Designing an antibody against ribosomal protein L7ae

A proline sits near the start of a helix on 50S ribosomal protein L7ae from Atribacterota, with hydrophobic and charged side chains close around it. What does such a surface want from an antibody Fv? Every structure and binding outcome here is computed, and none has been measured at the bench.

Target: MGLEELRTAKRVVGMRETQRAIERGRAKKVFVALDVDAPIREAIVALAREKNVPVEYVENARELGRVCGIEVRSSCAAIVEEQKG

Starting design: VH: QVQLVQSGAEVKKPGASVKVSCKASGYTSTVPFIHWVRQAPGQGLEWMGYIEMEIGYTKYAQNFQDRVTMTRDTSISTAYMELSRLRSDDTAVYYCARFGPSPGSLAAFYYWGQGTTVTVSS VL: DIVMSQSPSSLSASVGDRVTITCKSSQSLFSSEIDENWLAWYQQKPGKSPKLLIYWASNLASGVPDRFSGSGSGTDFTLTISSLQPEDFATYYCQQFKSGSTFGQGTKLEIK

Modelled complex:
């Protein structure tokens, strides 16, 4: 169960921030909500698979937003690497 | 190279069902979604729905909801579309398609199968 | 469902002409989550699978010549071919991805 991990980790929230983190090689794990429009989910999952970043599906975007400390729904989020040199 | 390879042409009678396959090959990772689109002779493109390959979730276009079933076998990277209670106006080429990679094609159907002709005639 | 309407249904033009094709949606295709419109354009030649031209309304797909461009936002979108080439005579489709998906009915571009 990875949502508790997301709560305490350095993270980015939202489709654009998650996409950028994956593209830049910063994302360690991606979370995607099942109850959002499929094209967001399709785009993020496809990109994560190409970059070999693990994906976890979560039941709803409200729960994902709450875990990330925002009062609104979020379709996706990523745990990101702290820049360890 | 990335390919979507579909099963061969089918001839069916009204009232039968057809099941078309779409095998993904040349990918370094699992294909996440497969969409199905058909095109009747001389007509436009018609989206039928998709399947999420990993979890099996499907969404169907409203006018196919009662007759279409999409399934997959992840062990062979293959998606299936089954259309039941066929009518003569289901005669069409059936395509599978998926989103392309980032950048340059992320949010639309960059990869298409070659098409499967299904003919429904008495 | 979101209805997609293309105009014109057919068009005759000559090599070198500038051509515009329009596409209108019954609902806004803009997504504030991504700051993009869920709209794509495709080219299709007889007997062939469709070929992606434009994604997110205005982004040129990989391998597509820059004489193709897309514009518009919300409900009104345009595909422009700045100088027609012989290989551009085809049928063109718009497609929305905001809610399920639907295609426009197509625009056939013929040589004059």
């Amino acid at each position: 169960m990875g949502l508790e991990e997301l709560r305490t980790a350095k993270r980015v929230v939202g489709m654009r921030e998650t996409q950028r983190a994956i593209e830049r090689g910063r994302a360690k794990k991606v979370f995607v909500a099942l109850d959002v429009d499929a094209p967001i989910r399709e785009a993020i999952v496809a990109l994560a698979r190409e970059k070999n970043v693990p994906v976890e599906y979560v039941e709803n975007a409200r729960e994902l937003g709450r875990v990330c400390g925002i009062e609104v729904r979020s379709s996706c989020a990523a745990i990101v690497e702290e820049q360890k040199g | 190279q990335v390919q979507l390879v579909q099963s061969g042409a089918e001839v069916k009678k009204p009232g039968a069902s057809v099941k078309v396959s779409c095998k993904a090959s040349g990918y370094t990772s699992t294909v996440p979604f497969i969409h199905w689109v058909r095109q009747a002779p001389g007509q436009g493109l018609e989206w039928m729905g998709y399947i999420e390959m990993e979890i099996g979730y499907t969404k169907y276009a409203q006018n196919f909801q009662d007759r279409v079933t999409m399934t997959r076998d992840t062990s062979i990277s293959t998606a299936y579309m089954e259309l039941s209670r066929l009518r003569s106006d289901d005669t069409a080429v059936y395509y599978c398609a998926r989103f392309g990679p980032s950048p340059g094609s992320l949010a639309a159907f960059y990869y298409w199968g070659q098409g499967t002709t299904v003919t429904v005639s008495s | 469902d979101i209805v997609m309407s293309q105009s014109p249904s057919s068009l005759s033009a000559s090599v070198g002409d500038r051509v515009t094709i329009t596409c209108k949606s019954s609902q806004s295709l803009f997504s504030s989550e991504i700051d993009e419109n869920w709209l794509a354009w495709y080219q299709q030649k007889p007997g062939k699978s469709p070929k992606l031209l434009i994604y997110w309304a205005s982004n040129l797909a990989s391998g597509v010549p820059d004489r193709f461009s897309g514009s518009g936002s919300g409900t009104d979108f345009t595909l422009t071919i700045s100088s027609l080439q012989p290989e551009d005579f085809a049928t063109y489709y718009c497609q929305q991805f905001k809610s399920g998906s639907t295609f426009g009915q197509g625009t056939k571009l013929e040589i004059k």

That proline is target P39. Antibody residues are marked heavy or light and numbered sequentially along each chain, without an antibody numbering scheme. Each candidate is made from the parent, the best design so far, and compared with it.

1. Heavy F33 rests against target R41 and E42, while heavy S102 grazes target E23 and E50. Is heavy F33→Y + S102→Q an improvement or a regression? Prediction: a regression, so the parent stays. The candidate has no reliable placement on the target, and neither edit can be blamed alone.

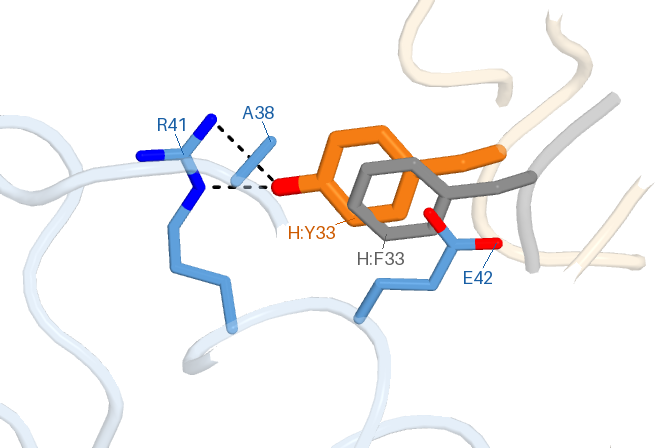
Heavy F33→Y beside target A38, R41 and E42, with the old side chain gray, the new one orange and target residues blue. Only one of the repeated predictions is pictured each time, with dashes for its possible hydrogen bonds; only those that persist from model to model count as bonds in the text.

2. Heavy T30 only brushes target R49. What happens to binding with heavy T30→V + F33→L, which again replaces the ring against target R41 and E42? Prediction: binding probably deteriorates, and both edits are dropped. No dependable pose emerges. Leucine may be a poor substitute for a flat ring, though the second edit clouds that reading.

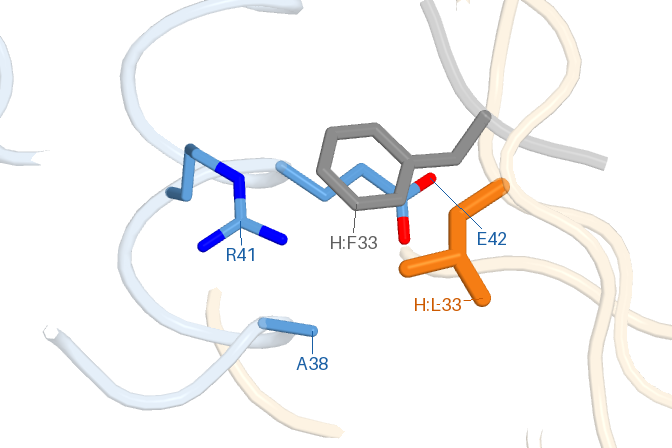
Heavy F33→L near target A38, R41 and E42.

3. Heavy H35 hydrogen-bonds to target E42. How would you characterise the effect of heavy H35→A? Prediction: unfavourable; binding suffers, and histidine stays. The binding geometry becomes uncertain. Alanine's methyl group cannot donate a hydrogen bond, so the target's carboxylate plausibly loses a useful partner.

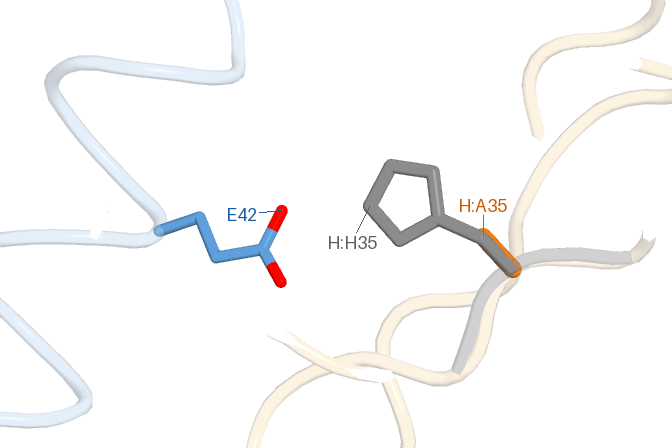
Heavy H35→A, laid onto the parent's pose, with target E42.

4. Heavy S29 skims target R49, and heavy I55 leans on target Y57. Light E33 lies against target M15 and I40 and hydrogen-bonds to target S75. Where should heavy S29→G + heavy I55→A + light E33→I rank? Prediction: below the parent, which stands. It cannot be placed with confidence. Lost bulk, a lost hydrogen bond or a looser loop could each contribute.

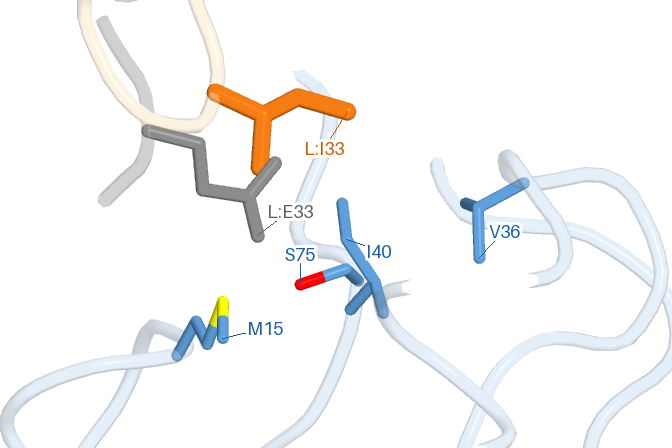
Light E33→I among target M15, V36, I40 and S75.

5. Heavy F33→E puts an acid where the ring meets target R41 and E42. Is that a step forward or back? Prediction: a step back, and phenylalanine remains. No trustworthy pose is found. This lone edit suggests that any attraction to target R41 fails to repay lost ring packing and repulsion from target E42.

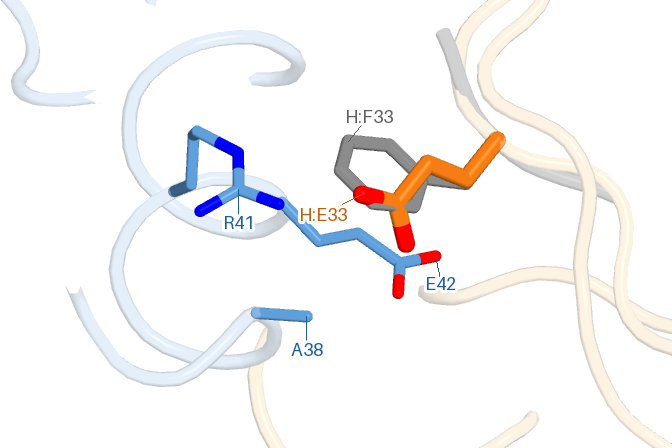
Heavy F33→E, overlaid on the parent's pose, with target A38, R41 and E42.

6. Heavy E52 forms a salt bridge with target R41, while heavy S29 and light D35 lightly touch target R49 and R16, respectively. What becomes of binding with heavy S29→W + heavy E52→R + light D35→N? Prediction: it probably weakens, so nothing carries forward. The pose is unresolved. Setting arginine opposite arginine is one possible cause, but it is not tested alone.

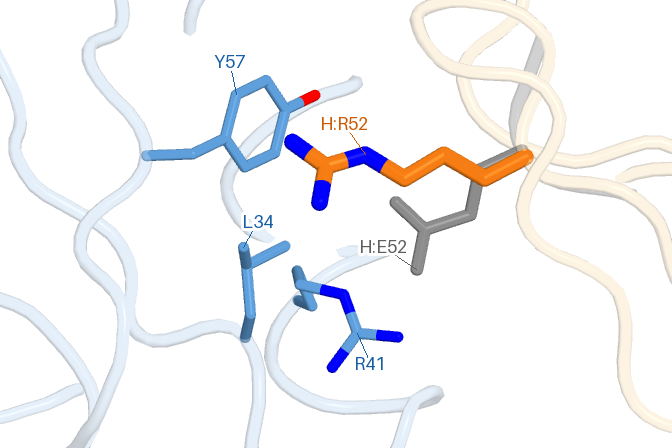
Heavy E52→R, superimposed on the parent's pose, with target L34, R41 and Y57.

7. Light K98, in CDR-L3, hardly reaches target D37. What is the effect of light K98→R? Prediction: favourable; binding improves, and this candidate becomes the parent. Light R98 forms a salt bridge with target D37. The charge is unchanged, so the gain likely comes from arginine's longer reach and its broad guanidinium group, which pairs well with a carboxylate.

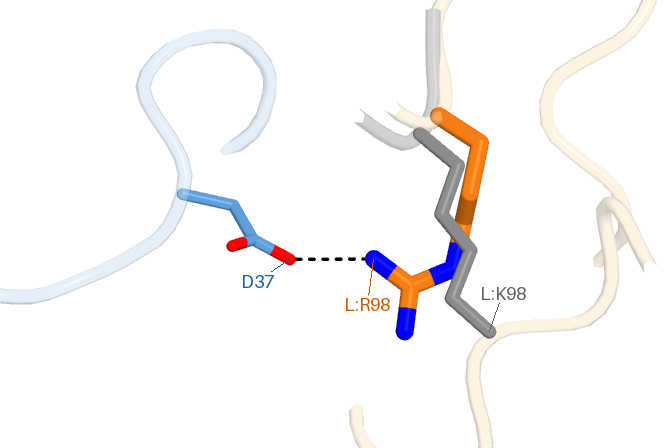
Light K98→R with target D37.

8. In this parent, heavy F33 sits against target E42. How should heavy F33→D rank? Prediction: below the parent, so it is set aside. No convincing arrangement appears. As with glutamate, the likely trouble is trading a ring for a negative charge beside a target acid.

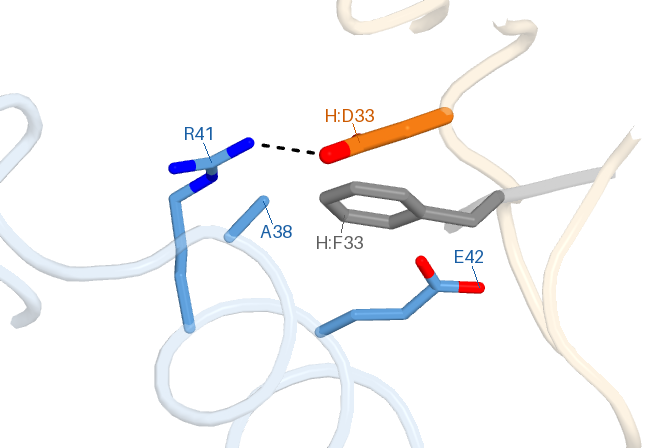
Heavy F33→D beside target A38, R41 and E42.

9. Heavy F99, in CDR-H3, contacts target P39, E42 and A43, with a backbone hydrogen bond to that glutamate. Is heavy F99→Y an improvement or a regression? Prediction: a regression, and the parent holds. Tyrosine keeps target P39 and E42 but loses A43 and the hydrogen bond. Among other shifts, heavy E52 leaves target R41 for target Y57. Perhaps the added hydroxyl fits only if its surroundings move.

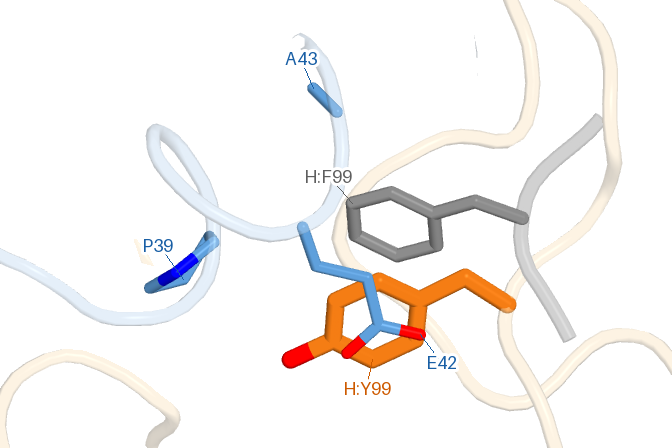
Heavy F99→Y with target P39, E42 and A43.

10. Light L60, in CDR-L2, makes no lasting contact with the target. What happens with light L60→R? Prediction: binding probably deteriorates, so leucine is kept. Arginine makes no lasting contact either, and the contacts leave this result unexplained.

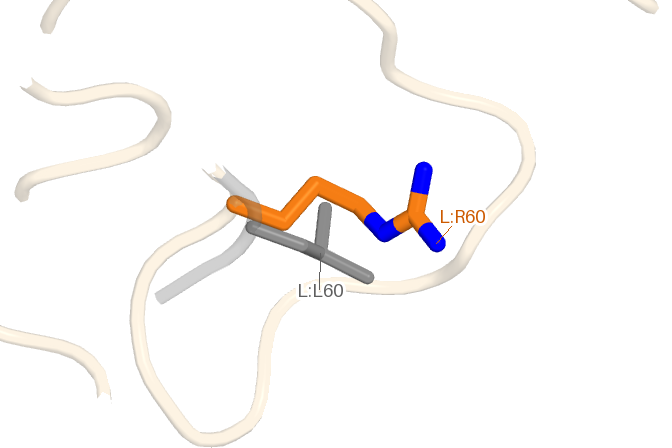
Light L60→R, with no target residue close enough to draw.

11. Heavy E52 pairs with target R41, and heavy P103 just reaches target E23. How would you describe the effect of heavy E52→D + P103→I? Prediction: strongly unfavourable; binding suffers greatly, and the pair is discarded. No reliable complex emerges. The shorter acid may miss its partner, or losing proline may reshape CDR-H3.

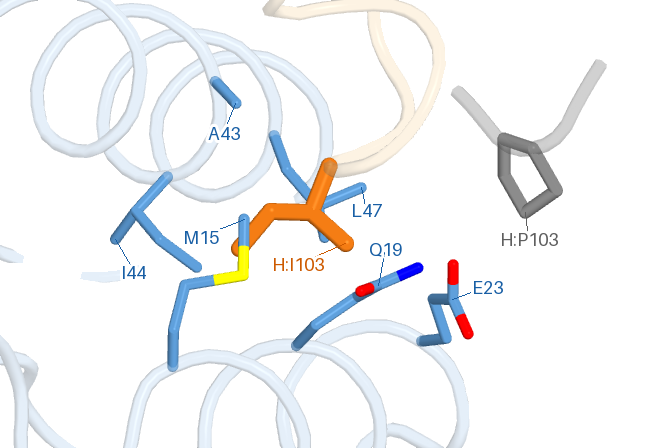
Heavy P103→I, laid onto the parent's pose, with target M15, Q19, E23, A43, I44 and L47.

12. Heavy L106 touches target A43, and light W38 covers target P39 and I40. Light I34 meets target M15 and I40, with a backbone hydrogen bond to target R16. Where does heavy L106→S + light I34→V + light W38→F rank? Prediction: above the parent, which it replaces. Heavy S106 lets go of the target, light V34 keeps the old contacts, and light F38 adds target D37. The pose shifts: heavy F33 gains target V45, heavy E52 trades target R41 for Y57, heavy Y50 leaves target A38, and heavy F99 loses its hydrogen bond. Smaller side chains may let the surfaces settle together, but no single edit earns the credit.

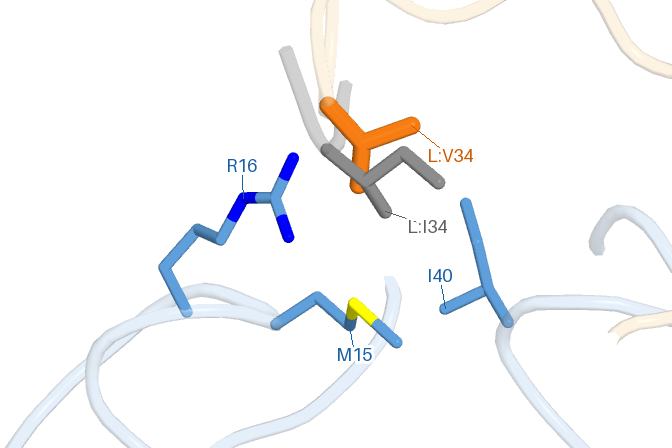
Light I34→V with target M15, R16 and I40.

13. Light F97, in CDR-L3, presses on target P39. Is light F97→L a gain or a loss? Prediction: neither; it performs about on par, and the parent is unchanged. Leucine also presses on the proline, which suggests that a hydrophobic side chain suffices here without a ring.

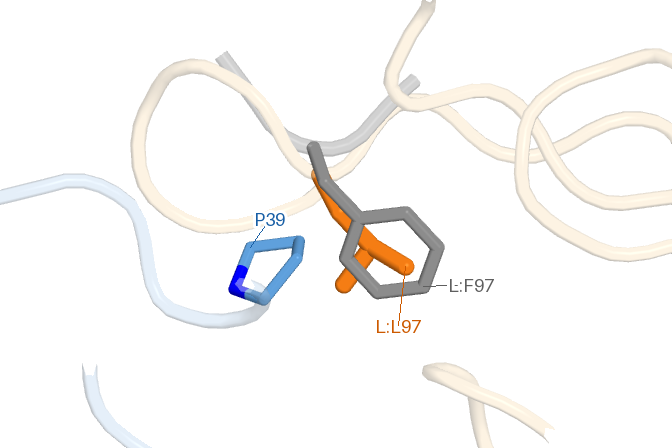
Light F97→L beside target P39.

14. Heavy E52 now forms a salt bridge with target R49 and both touches and hydrogen-bonds to target Y57. Light F97 still meets target P39. What happens with heavy E52→N + light F97→L? Prediction: binding probably improves, and both edits enter the parent. Light L97 keeps the proline contact, heavy N52 only grazes target Y57, and heavy E54 takes over the hydrogen bond to it. Since the light edit alone is neutral, asparagine is the likelier cause, perhaps by easing repulsion between neighbouring acids in CDR-H2.

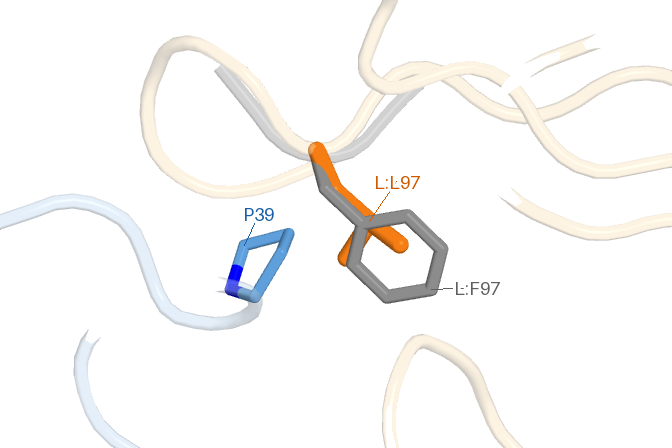
Light F97→L, one edit of this pair, with target P39.

15. Light F38 spans target D37, P39 and I40. What effect does light F38→L have? Prediction: a very unfavourable one; binding falls sharply, so the ring stays. Leucine retains target D37 and P39 but loses I40. Tryptophan and phenylalanine both reach that isoleucine, so this position seems to need aromatic breadth.

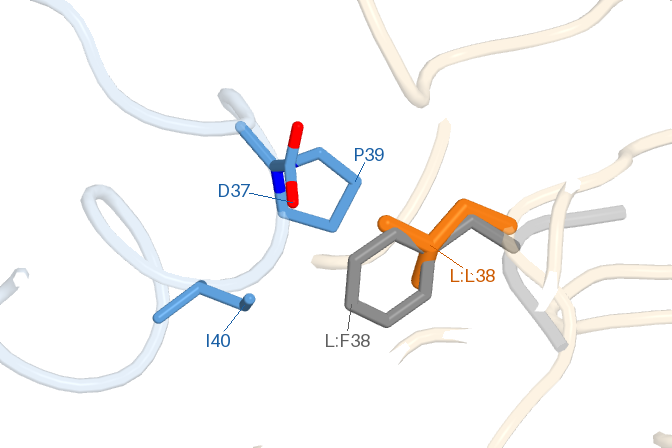
Light F38→L with target D37, P39 and I40.

16. Heavy P101, in CDR-H3, has no persistent target contact. How should heavy P101→A rank? Prediction: roughly level with the parent, which is retained. Alanine also stays clear of the target, and the loop apparently tolerates either residue.

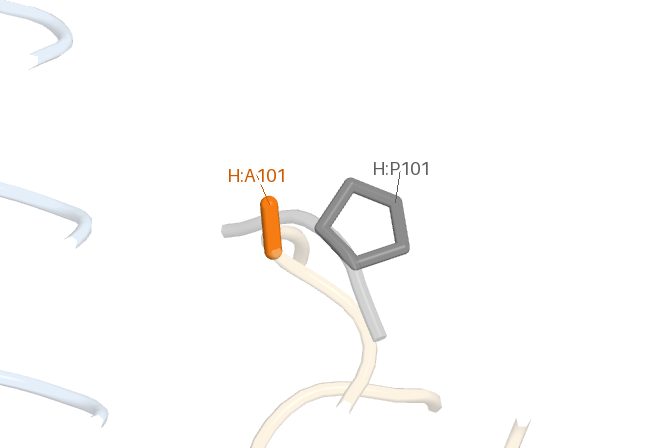
Heavy P101→A, with no target residue near enough to show.

17. Heavy F33 lies across target R41, E42 and V45, while heavy N52 and A107 brush target Y57 and P39, respectively. Is heavy F33→E + N52→E + A107→Y an improvement or a regression? Prediction: a regression, and none is kept. Heavy E33 forms a salt bridge with target R41 but sits near the like-charged target E42. Heavy E52 regains target R49 and Y57, and heavy Y107 reaches target Q19 and A43. Target E42 gains a salt bridge with heavy R98 but loses its hydrogen bond to heavy H35. The new pairings may not cover those costs, consistent with earlier acids at heavy 33, though the edits are not separated.

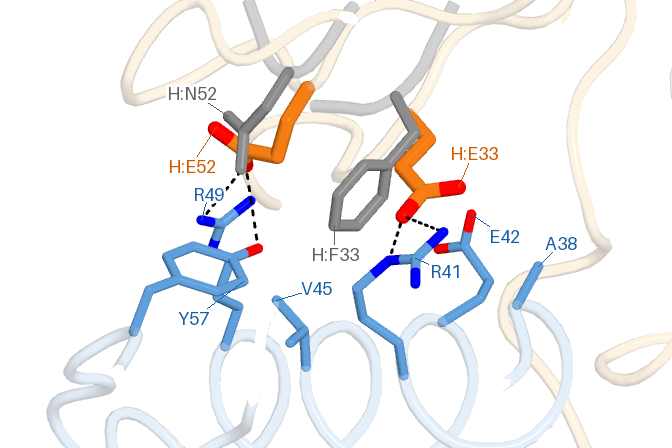
Heavy F33→E + N52→E with target A38, R41, E42, V45, R49 and Y57.

18. Heavy V31 touches target A46, heavy Y110 has no regular target contact, and light F38 covers target D37, P39 and I40. What happens with heavy V31→Y + heavy Y110→G + light F38→L? Prediction: binding probably deteriorates a great deal, and the parent stands. Heavy Y31 adds target E42, heavy G110 stays out of contact, and light L38 holds only target P39. Light V34 loses its hydrogen bond to target R16, and light W56 leaves the proline. The leucine edit, costly on its own, could explain much of this.

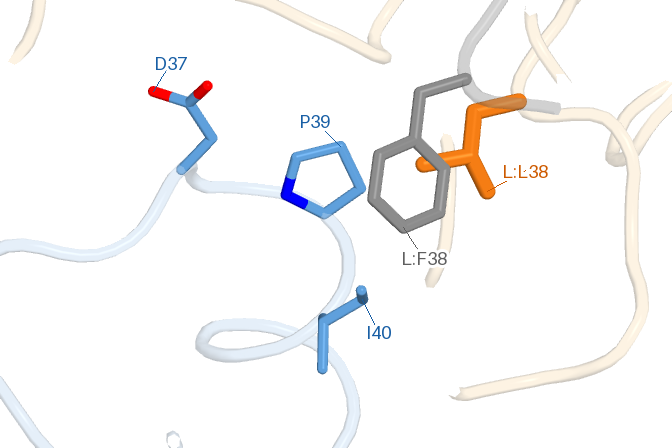
Light F38→L, one edit of this trio, with target D37, P39 and I40.

The best design overall is candidate 14, carrying heavy E52→N + L106→S and light I34→V + W38→F + F97→L + K98→R. It is predicted to bind far better than the start, with moderate confidence in its modelled interface.

Final design: VH: QVQLVQSGAEVKKPGASVKVSCKASGYTSTVPFIHWVRQAPGQGLEWMGYINMEIGYTKYAQNFQDRVTMTRDTSISTAYMELSRLRSDDTAVYYCARFGPSPGSSAAFYYWGQGTTVTVSS VL: DIVMSQSPSSLSASVGDRVTITCKSSQSLFSSEVDENFLAWYQQKPGKSPKLLIYWASNLASGVPDRFSGSGSGTDFTLTISSLQPEDFATYYCQQLRSGSTFGQGTKLEIK

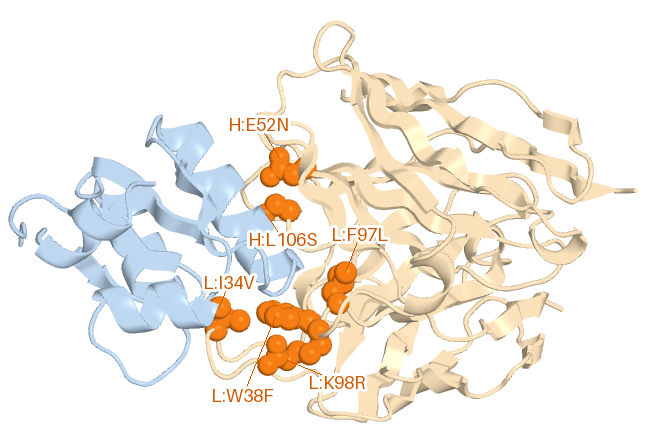
The whole final complex, target pale blue and binder pale orange, with side chains that differ from the start as orange spheres.

So what does this target want? The predictions favour hydrophobic cover over target P39, supplied by heavy F99 and light F38, W56 and L97. Light 38 does best with a ring that also reaches target I40, whereas light 97 accepts leucine or phenylalanine. Along the helix, they favour phenylalanine at heavy 33, across target R41, E42 and V45.

Around that core, they favour well-placed polar partners: light R98 for target D37, heavy H35 for target E42, and heavy E54 for target R49 and Y57, with a neutral asparagine beside it at heavy 52. They argue against acids at heavy 33, alanine at heavy 35, tyrosine at heavy 99, arginine at light 60 and, especially, leucine at light 38.